Engineer: The target is the carrier domain of the nonribosomal peptide synthase roqA from Penicillium rubens: KPTTEQERFVRASFATALSLNEEAIGMDDSFFALGGDSITAMRVLTLCRRRNMAISMQEFLSKNTVTLFCKHVILIQ

The starting binder is a nanobody, numbered sequentially along its chain: QVQLVESGGGLVQVGGSLRLSCVVSGSIFNLGFIGWYRQAPGKRREMVADISGGGDTFYAGSVKGRFTISRDNAKKTSYLQMNNVKPEDTGVYYCRLDANGDYWGQGTQVTVSS

Folding the sequences together gives this model.
Amino acid sequence: KPTTEQERFVRASFATALSLNEEAIGMDDSFFALGGDSITAMRVLTLCRRRNMAISMQEFLSKNTVTLFCKHVILIQ
Amino acid sequence: QVQLVESGGGLVQVGGSLRLSCVVSGSIFNLGFIGWYRQAPGKRREMVADISGGGDTFYAGSVKGRFTISRDNAKKTSYLQMNNVKPEDTGVYYCRLDANGDYWGQGTQVTVSS
């Protein structure tokens, strides 16, 4: 389902933070509907910085699917 | 407490191969990403490869097609297979574990000679 390496990484990060299998994460599933909260969301943001992807927590609250995250993340450094 | 120990570093000729190992010890749960990073003298530490808990692999563009990351969860070990090495691969290689905390190894030196 993911079509880019960026999407693969973000899906893997969602799965890691939620303790779910990567295949259980649909590209358009809300992180919070999957059982996410602010603590697990912070872990996603931290994991994505390993690949220099940044998004604020405020932005993530509204851009909370793999697809939306990838459309709105900023590549840093 | 958690410790990461890298091994397998050394001298390798341009075009050669080398395999690095990272052994994780201590109480680990919520296994996440295991990664390899490197730092050349005077440069920032950079990501080389990552492997997720589910086994998905990710590579820096400079090493794609030449390096392979893998993991053996039964041995709590990650491997970085380095093939067709180049002089710019010289540096100290560190493993990094994202689990119930962020952990780094001590590093192992890789030197590519012509």
């Amino acid at each position: 389902k993911p079509t880019t390496e960026q999407e693969r990484f973000v899906r893997a990060s969602f799965a890691t933070a939620l303790s779910l299998n990567e295949e259980a994460i649909g590209m358009d599933d809300s992180f919070f509907a999957l059982g996410g909260d602010s603590i697990t969301a912070m872990r996603v943001l931290t994991l994505c910085r390993r690949r220099n992807m940044a998004i604020s927590m405020q932005e993530f609250l509204s851009k909370n699917t793999v697809t939306l995250f990838c459309k709105h993340v900023i590549l840093i450094q | 407490q958690v410790q990461l120990v890298e091994s397998g570093g050394g001298l390798v000729q341009v075009g050669g191969s080398l395999r690095l190992s990272c052994v994780v010890s201590g109480s680990i749960f919520n296994l996440g990403f295991i990664g390899w990073y490197r730092q050349a003298p005077g440069k920032r530490r950079e990501m080389v490869a990552d492997i997720s808990g589910g086994g998905d692999t990710f590579y820096a563009g400079s090493v794609k097609g030449r390096f392979t990351i893998s993991r053996d969860n039964a041995k709590k070990t990650s491997y970085l297979q380095m093939n067709n090495v180049k002089p710019e691969d010289t540096g100290v290689y560190y493993c990094r574990l994202d689990a119930n905390g962020d952990y780094w190894g001590q590093g192992t030196q890789v030197t590519v000679s012509s």

Where does it sit?

Analyst: On a mostly helical face, where the target's Phe9, Ala12 and Leu47 form a nonpolar patch flanked by Arg8, Arg43, Arg50, Arg51 and Glu22. All structures and outcomes here are computed from modelled interfaces, not measured. Each step alters the parent, the best binder so far.

Engineer: Take methionine in place of Phe33, arginine in place of Ser52 and aspartate in place of Arg96. Stronger or weaker predicted binding?

Analyst: Much weaker. In the parent, Phe33 covers the nonpolar patch, Ser52 hydrogen-bonds to target Glu22, and Arg96 lies against target Arg50 despite their like charges. The variant has no reliable pose, and no single substitution can be blamed.

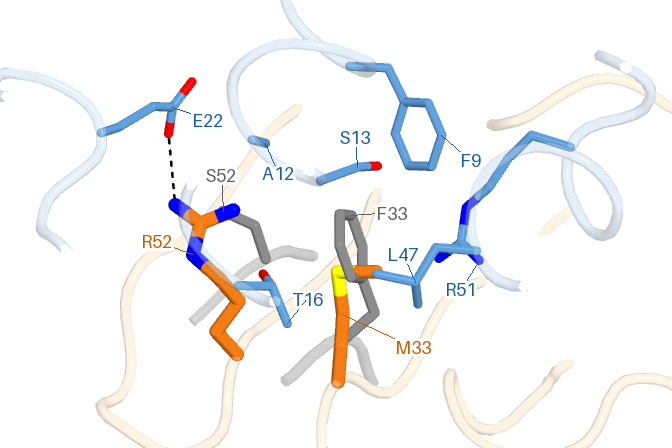
Met33 and Arg52 near target Phe9, Leu47 and Glu22, with old side chains gray, new ones orange and target residues blue. Each close-up shows one of several predicted models, with close polar atoms joined by dashes; some don't hold up in repeat predictions, and the text doesn't count them.

Engineer: Are tyrosine in place of Gly32 and methionine in place of Phe58 predicted to be favourable?

Analyst: No, unfavourable. Tyr32 reaches target Thr16 and Ser19, but Met58 exchanges the ring's packing on target Glu5 and Arg8 for Arg51, keeping Phe9. The binder shifts and Phe33 leaves target Leu47, which may outweigh the gains.

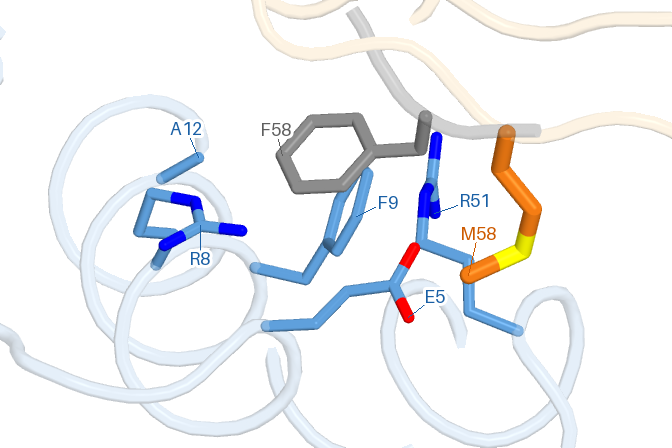
Methionine replacing Phe58, with target Arg8, Phe9 and Arg51.

Engineer: True or false: glutamate in place of Asp98 changes predicted binding very little.

Analyst: True. This CDR3 acid trades a salt bridge with target Arg43 for bridges with Arg50 and Arg51, while the binder's Asp56 loses its bridge to target Arg8. Gains and losses seem to cancel.

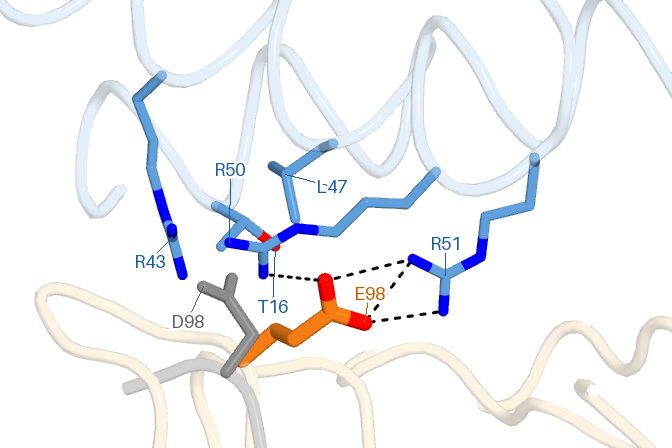
Glutamate replacing Asp98, with target Arg43, Arg50 and Arg51.

Engineer: Aspartate in place of Phe58 and serine in place of Ala99: stronger or weaker?

Analyst: Far weaker in the prediction, with no dependable pose. Ala99 bonds to target Arg43 through its backbone, which serine could also do, so a charge beside target Phe9 and Glu5 is the likelier, though unproven, problem.

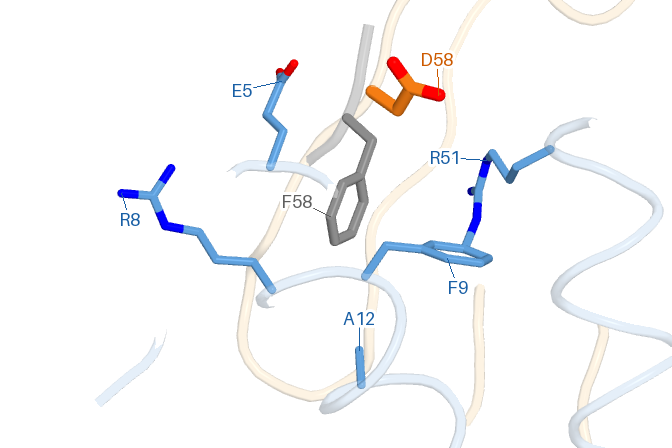
Aspartate replacing Phe58, with target Glu5, Arg8 and Phe9.

Engineer: Is histidine in place of Phe33 favourable?

Analyst: No, it is predicted to be very unfavourable. This CDR1 substitution alone leaves the pose uncertain. A smaller, more polar ring probably covers target Phe9, Ala12 and Leu47 poorly.

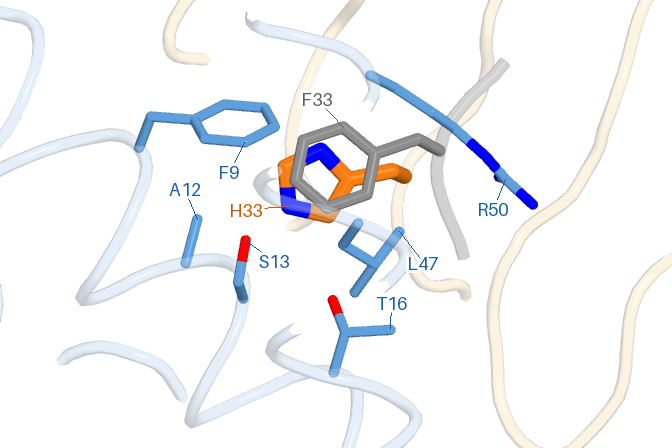
Histidine replacing Phe33, with target Phe9, Ala12 and Leu47.

Engineer: True or false: asparagine in place of both Gly54 and Thr57, with leucine in place of Tyr59, makes little difference.

Analyst: False; predicted binding deteriorates. Among these CDR2 residues, Thr57 has a backbone hydrogen bond to target Arg8, while the others only graze the target. No clear pose emerges, and the contacts don't say why.

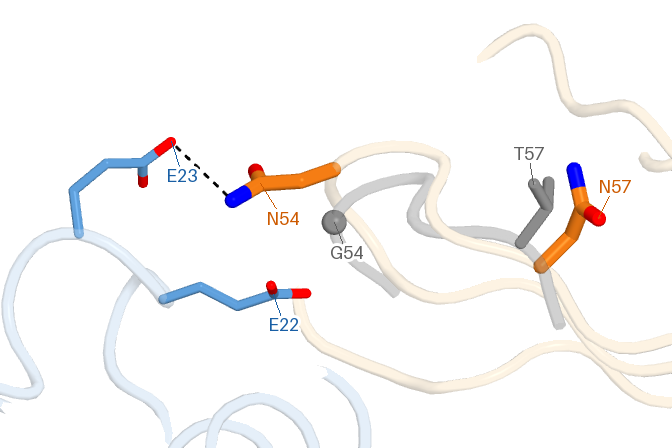
Asparagines replacing Gly54 and Thr57, with target Glu22 and Glu23.

Engineer: Serine in place of Asn30: stronger or weaker?

Analyst: Neither; about equal as modelled. Asn30 only brushes target Ser19 and serine makes no lasting contact, so little seems at stake.

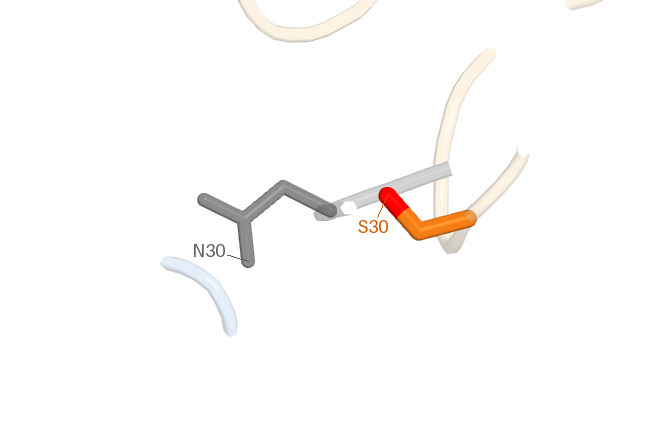
Serine replacing Asn30, with the old binder laid onto the new pose and no target residue close enough to draw.

Engineer: Do serine in place of Phe33 and glutamate in place of Asp56 favour binding?

Analyst: No, the prediction is far worse, without a trustworthy pose. Glutamate keeps the charge that pairs with target Arg8, but serine cannot cover the nonpolar patch, making it the stronger suspect.

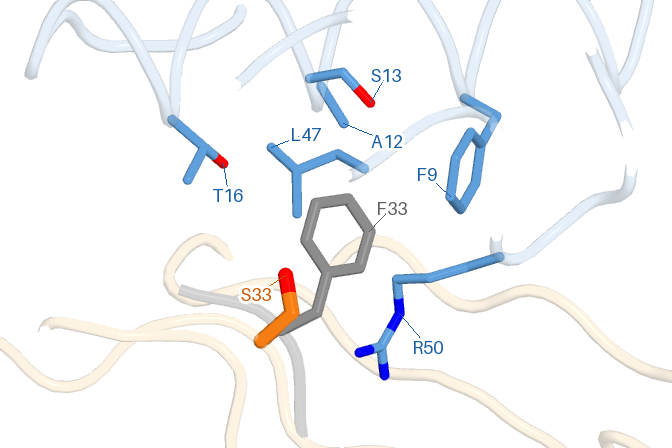
Serine replacing Phe33, laid onto the parent's pose, with target Phe9, Ala12 and Leu47.

Engineer: True or false: isoleucine in place of Asp98 hardly changes predicted binding.

Analyst: True. The salt bridge to target Arg43 goes, but isoleucine packs against target Leu47 and Arg50, perhaps compensating. The starting design remains the parent.

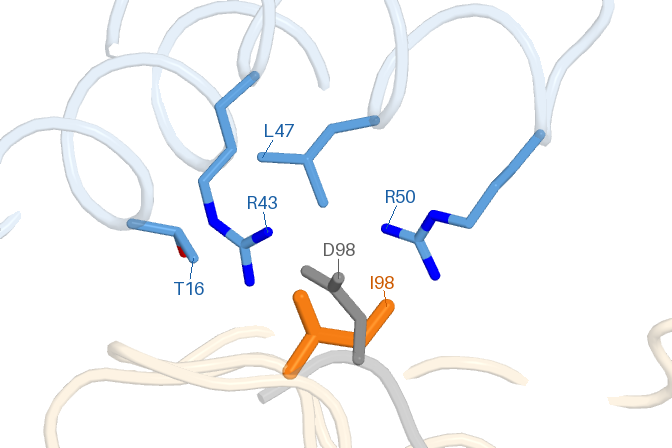
Isoleucine replacing Asp98, with target Arg43, Leu47 and Arg50.

Engineer: Serine in place of Asp56 and phenylalanine in place of Ala99: stronger or weaker?

Analyst: Stronger in the prediction, and both carry forward. Ser56 gives up the bridge to target Arg8 but turns a like-charge encounter with Glu22 into a hydrogen bond. Phe99 spreads over target Thr16, Ala17, Arg43 and Leu47, beyond alanine's reach. Either could account for the gain.

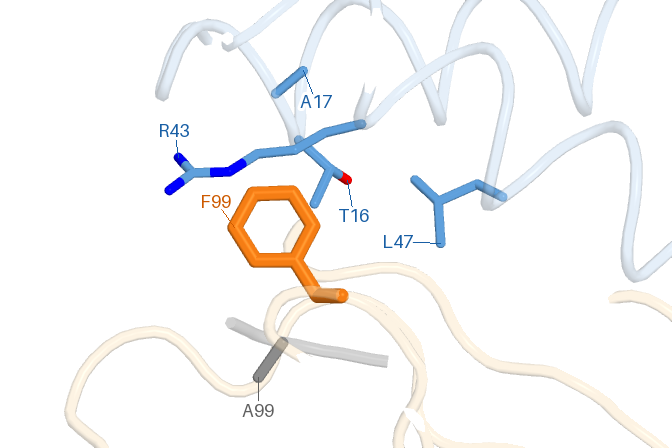
Phenylalanine replacing Ala99, with the old binder laid onto the new pose, beside target Thr16, Ala17, Arg43 and Leu47.

Engineer: Are histidine in place of Gly54 and tyrosine in place of Phe58 favourable?

Analyst: No, strongly unfavourable as computed, and the pose is unresolved. Both add bulk, near target Glu22 and Phe9 respectively. Crowding is plausible, but the contacts can't confirm it.

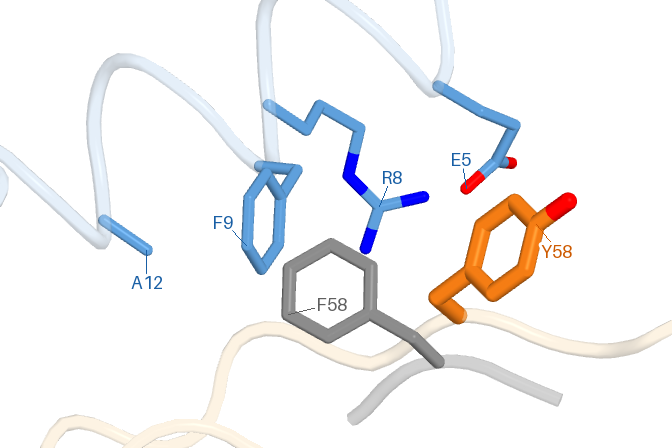
Tyrosine replacing Phe58, with target Glu5, Arg8 and Phe9.

Engineer: True or false: tryptophan in place of Arg96 and isoleucine in place of Asp98 have little effect.

Analyst: False; modelled binding worsens. Trp96 removes a positive charge near target Arg50 and Arg51, and both new residues pack on target Leu47. However, Phe33 loses target Ser13 and Phe99 loses target Thr16, so the bulk may unsettle those rings.

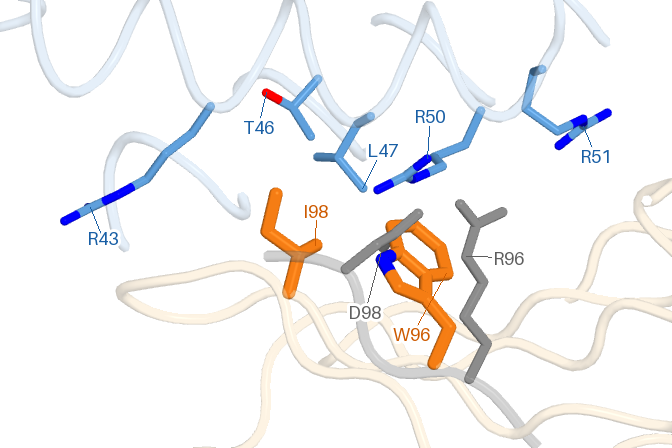
Tryptophan replacing Arg96 and isoleucine replacing Asp98, with target Thr46, Leu47 and Arg50.

Engineer: Phenylalanine in place of Thr57, tyrosine in place of Phe58 and valine in place of Phe99: stronger or weaker?

Analyst: Predicted to be much weaker. The binder shifts, position 57 loses its bond to target Arg8, and Tyr58 leaves target Phe9 for Arg51. Val99 offers just a backbone bond to target Arg43. Lost packing at both sites probably contributes.

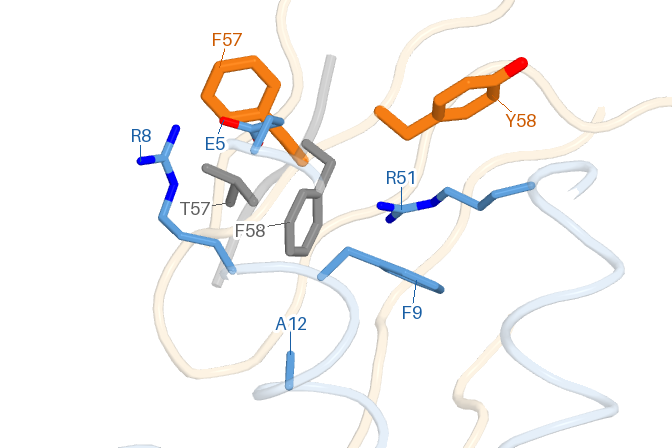
Phenylalanine replacing Thr57 and tyrosine replacing Phe58, with target Arg8, Phe9 and Arg51.

Engineer: Are leucine in place of Phe58, lysine in place of Asn100 and serine in place of Gly101 favourable?

Analyst: Yes, favourable in the prediction, giving a new parent. The pose shifts, with Leu58 staying on target Phe9. Lys100 hydrogen-bonds to target Ser19, where Asn100 bonded to Arg43, and Ser101's backbone engages that arginine. The binder's Leu31 also gains target Thr16 and Ser19, though Ser56 and Thr57 lose their hydrogen bonds. The credit belongs to the set.

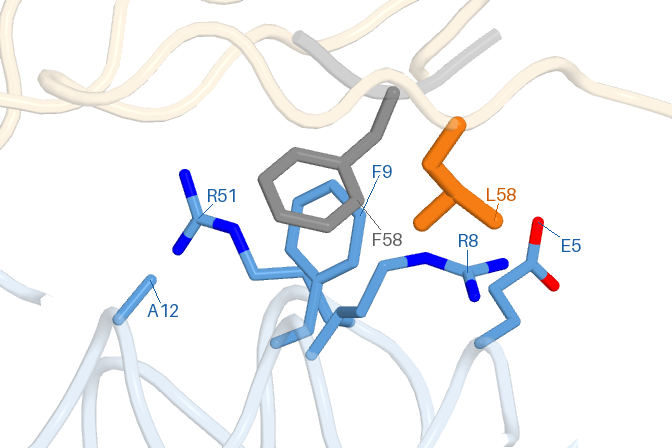
Leucine replacing Phe58, with target Phe9 and Arg51.

Engineer: True or false: glycine in place of Ser56 and glutamine in place of Asp102 change little.

Analyst: False; predicted binding falls sharply. Gly56 nearly loses serine's packing on target Phe9. Neutral Gln102 still touches target Arg50 but forfeits the salt bridges to it and Arg43, plausibly a large cost on such a basic surface.

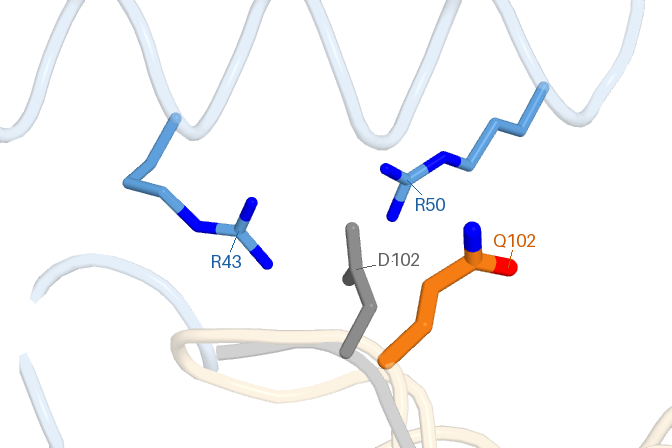
Glutamine replacing Asp102, with target Arg43 and Arg50.

Engineer: In this parent, is glutamate in place of Asp98 stronger or weaker?

Analyst: Stronger as modelled, so it is kept. Both acids pack on target Leu47 and bridge to Arg50 and Arg51, and the only new contact is Phe99 on target Ser19, so the contacts explain little. Extra reach may suit the shifted pose, since this substitution is neutral in the starting design.

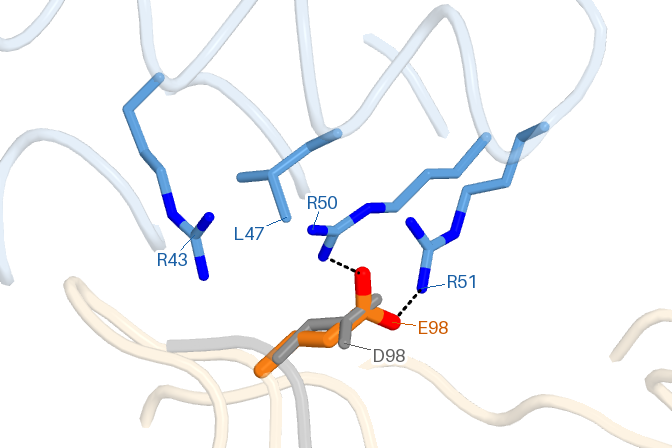
Glutamate replacing Asp98, with target Leu47, Arg50 and Arg51.

Engineer: Are serine in place of Phe33 and methionine in place of Leu58 favourable?

Analyst: No, predicted binding is far poorer, with no credible pose. Leu58 touches target Phe9, while Phe33 now spans target Phe9, Ala12, Ser13, Thr16, Leu47 and Arg51. Removing that ring probably hollows out the interface, though methionine may contribute.

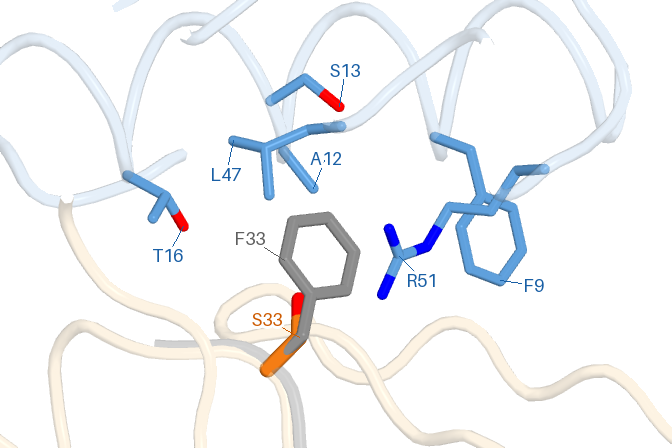
Serine replacing Phe33, laid onto the parent's pose, with target Phe9, Thr16 and Leu47.

Engineer: True or false: serine in place of Phe99 and proline in place of Ser101 barely matter.

Analyst: False; computed binding deteriorates greatly. Ser99 keeps the backbone bond to target Arg43 but loses the packing on Ser19, and Pro101 loses its own bond to that arginine, perhaps because proline constrains the loop. The binder's Leu31 and Lys100 also leave target Ser19.

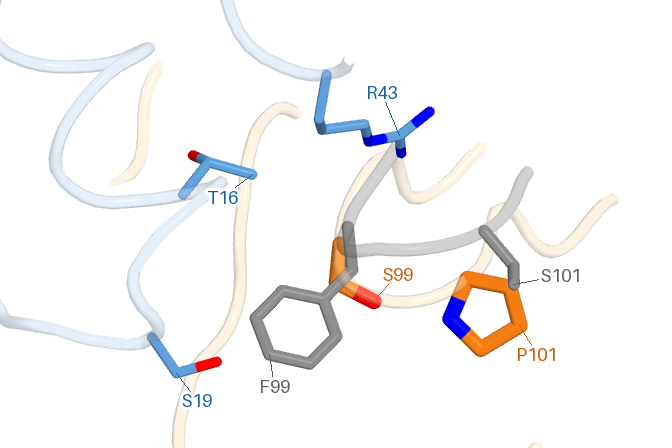
Serine replacing Phe99 and proline replacing Ser101, with target Thr16, Ser19 and Arg43.

Engineer: Which design is best overall?

Analyst: The one carrying Ser56, Leu58, Glu98, Phe99, Lys100 and Ser101, with a confidently modelled interface and far better predicted binding than the start: QVQLVESGGGLVQVGGSLRLSCVVSGSIFNLGFIGWYRQAPGKRREMVADISGGGSTLYAGSVKGRFTISRDNAKKTSYLQMNNVKPEDTGVYYCRLEFKSDYWGQGTQVTVSS

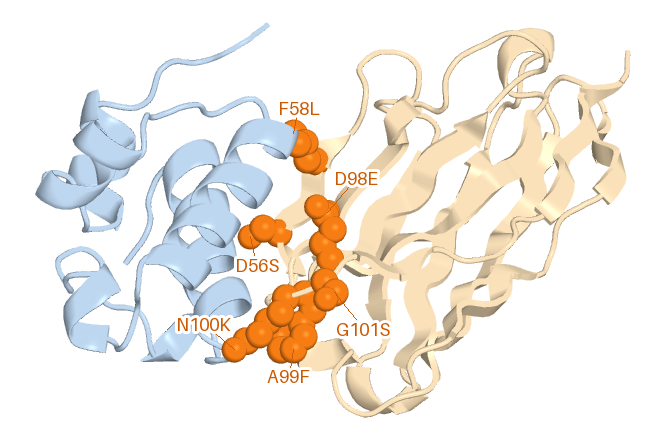
The final complex, with the target pale blue, the binder pale orange and side chains that differ from the start as orange spheres.

Engineer: What does this target want from a binder?

Analyst: The predictions favour phenylalanine at binder position 33 over the nonpolar patch, and a hydrophobic residue such as leucine at 58 against target Phe9. They favour acids at binder positions 50, 98 and 102 facing the target's Arg43, Arg50 and Arg51. The best design also keeps Ser52 and Gly54 bonded to target Glu22, with Phe99 and Lys100 reaching target Ser19 and the CDR3 backbone holding Arg43.

The clearest thing to avoid is replacing Phe33. Designs with aspartate or tyrosine at 58, a bulkier residue at 54, a smaller one replacing Phe99, proline at 101 or glutamine at 102 also fare poorly in the predictions, though always alongside other substitutions.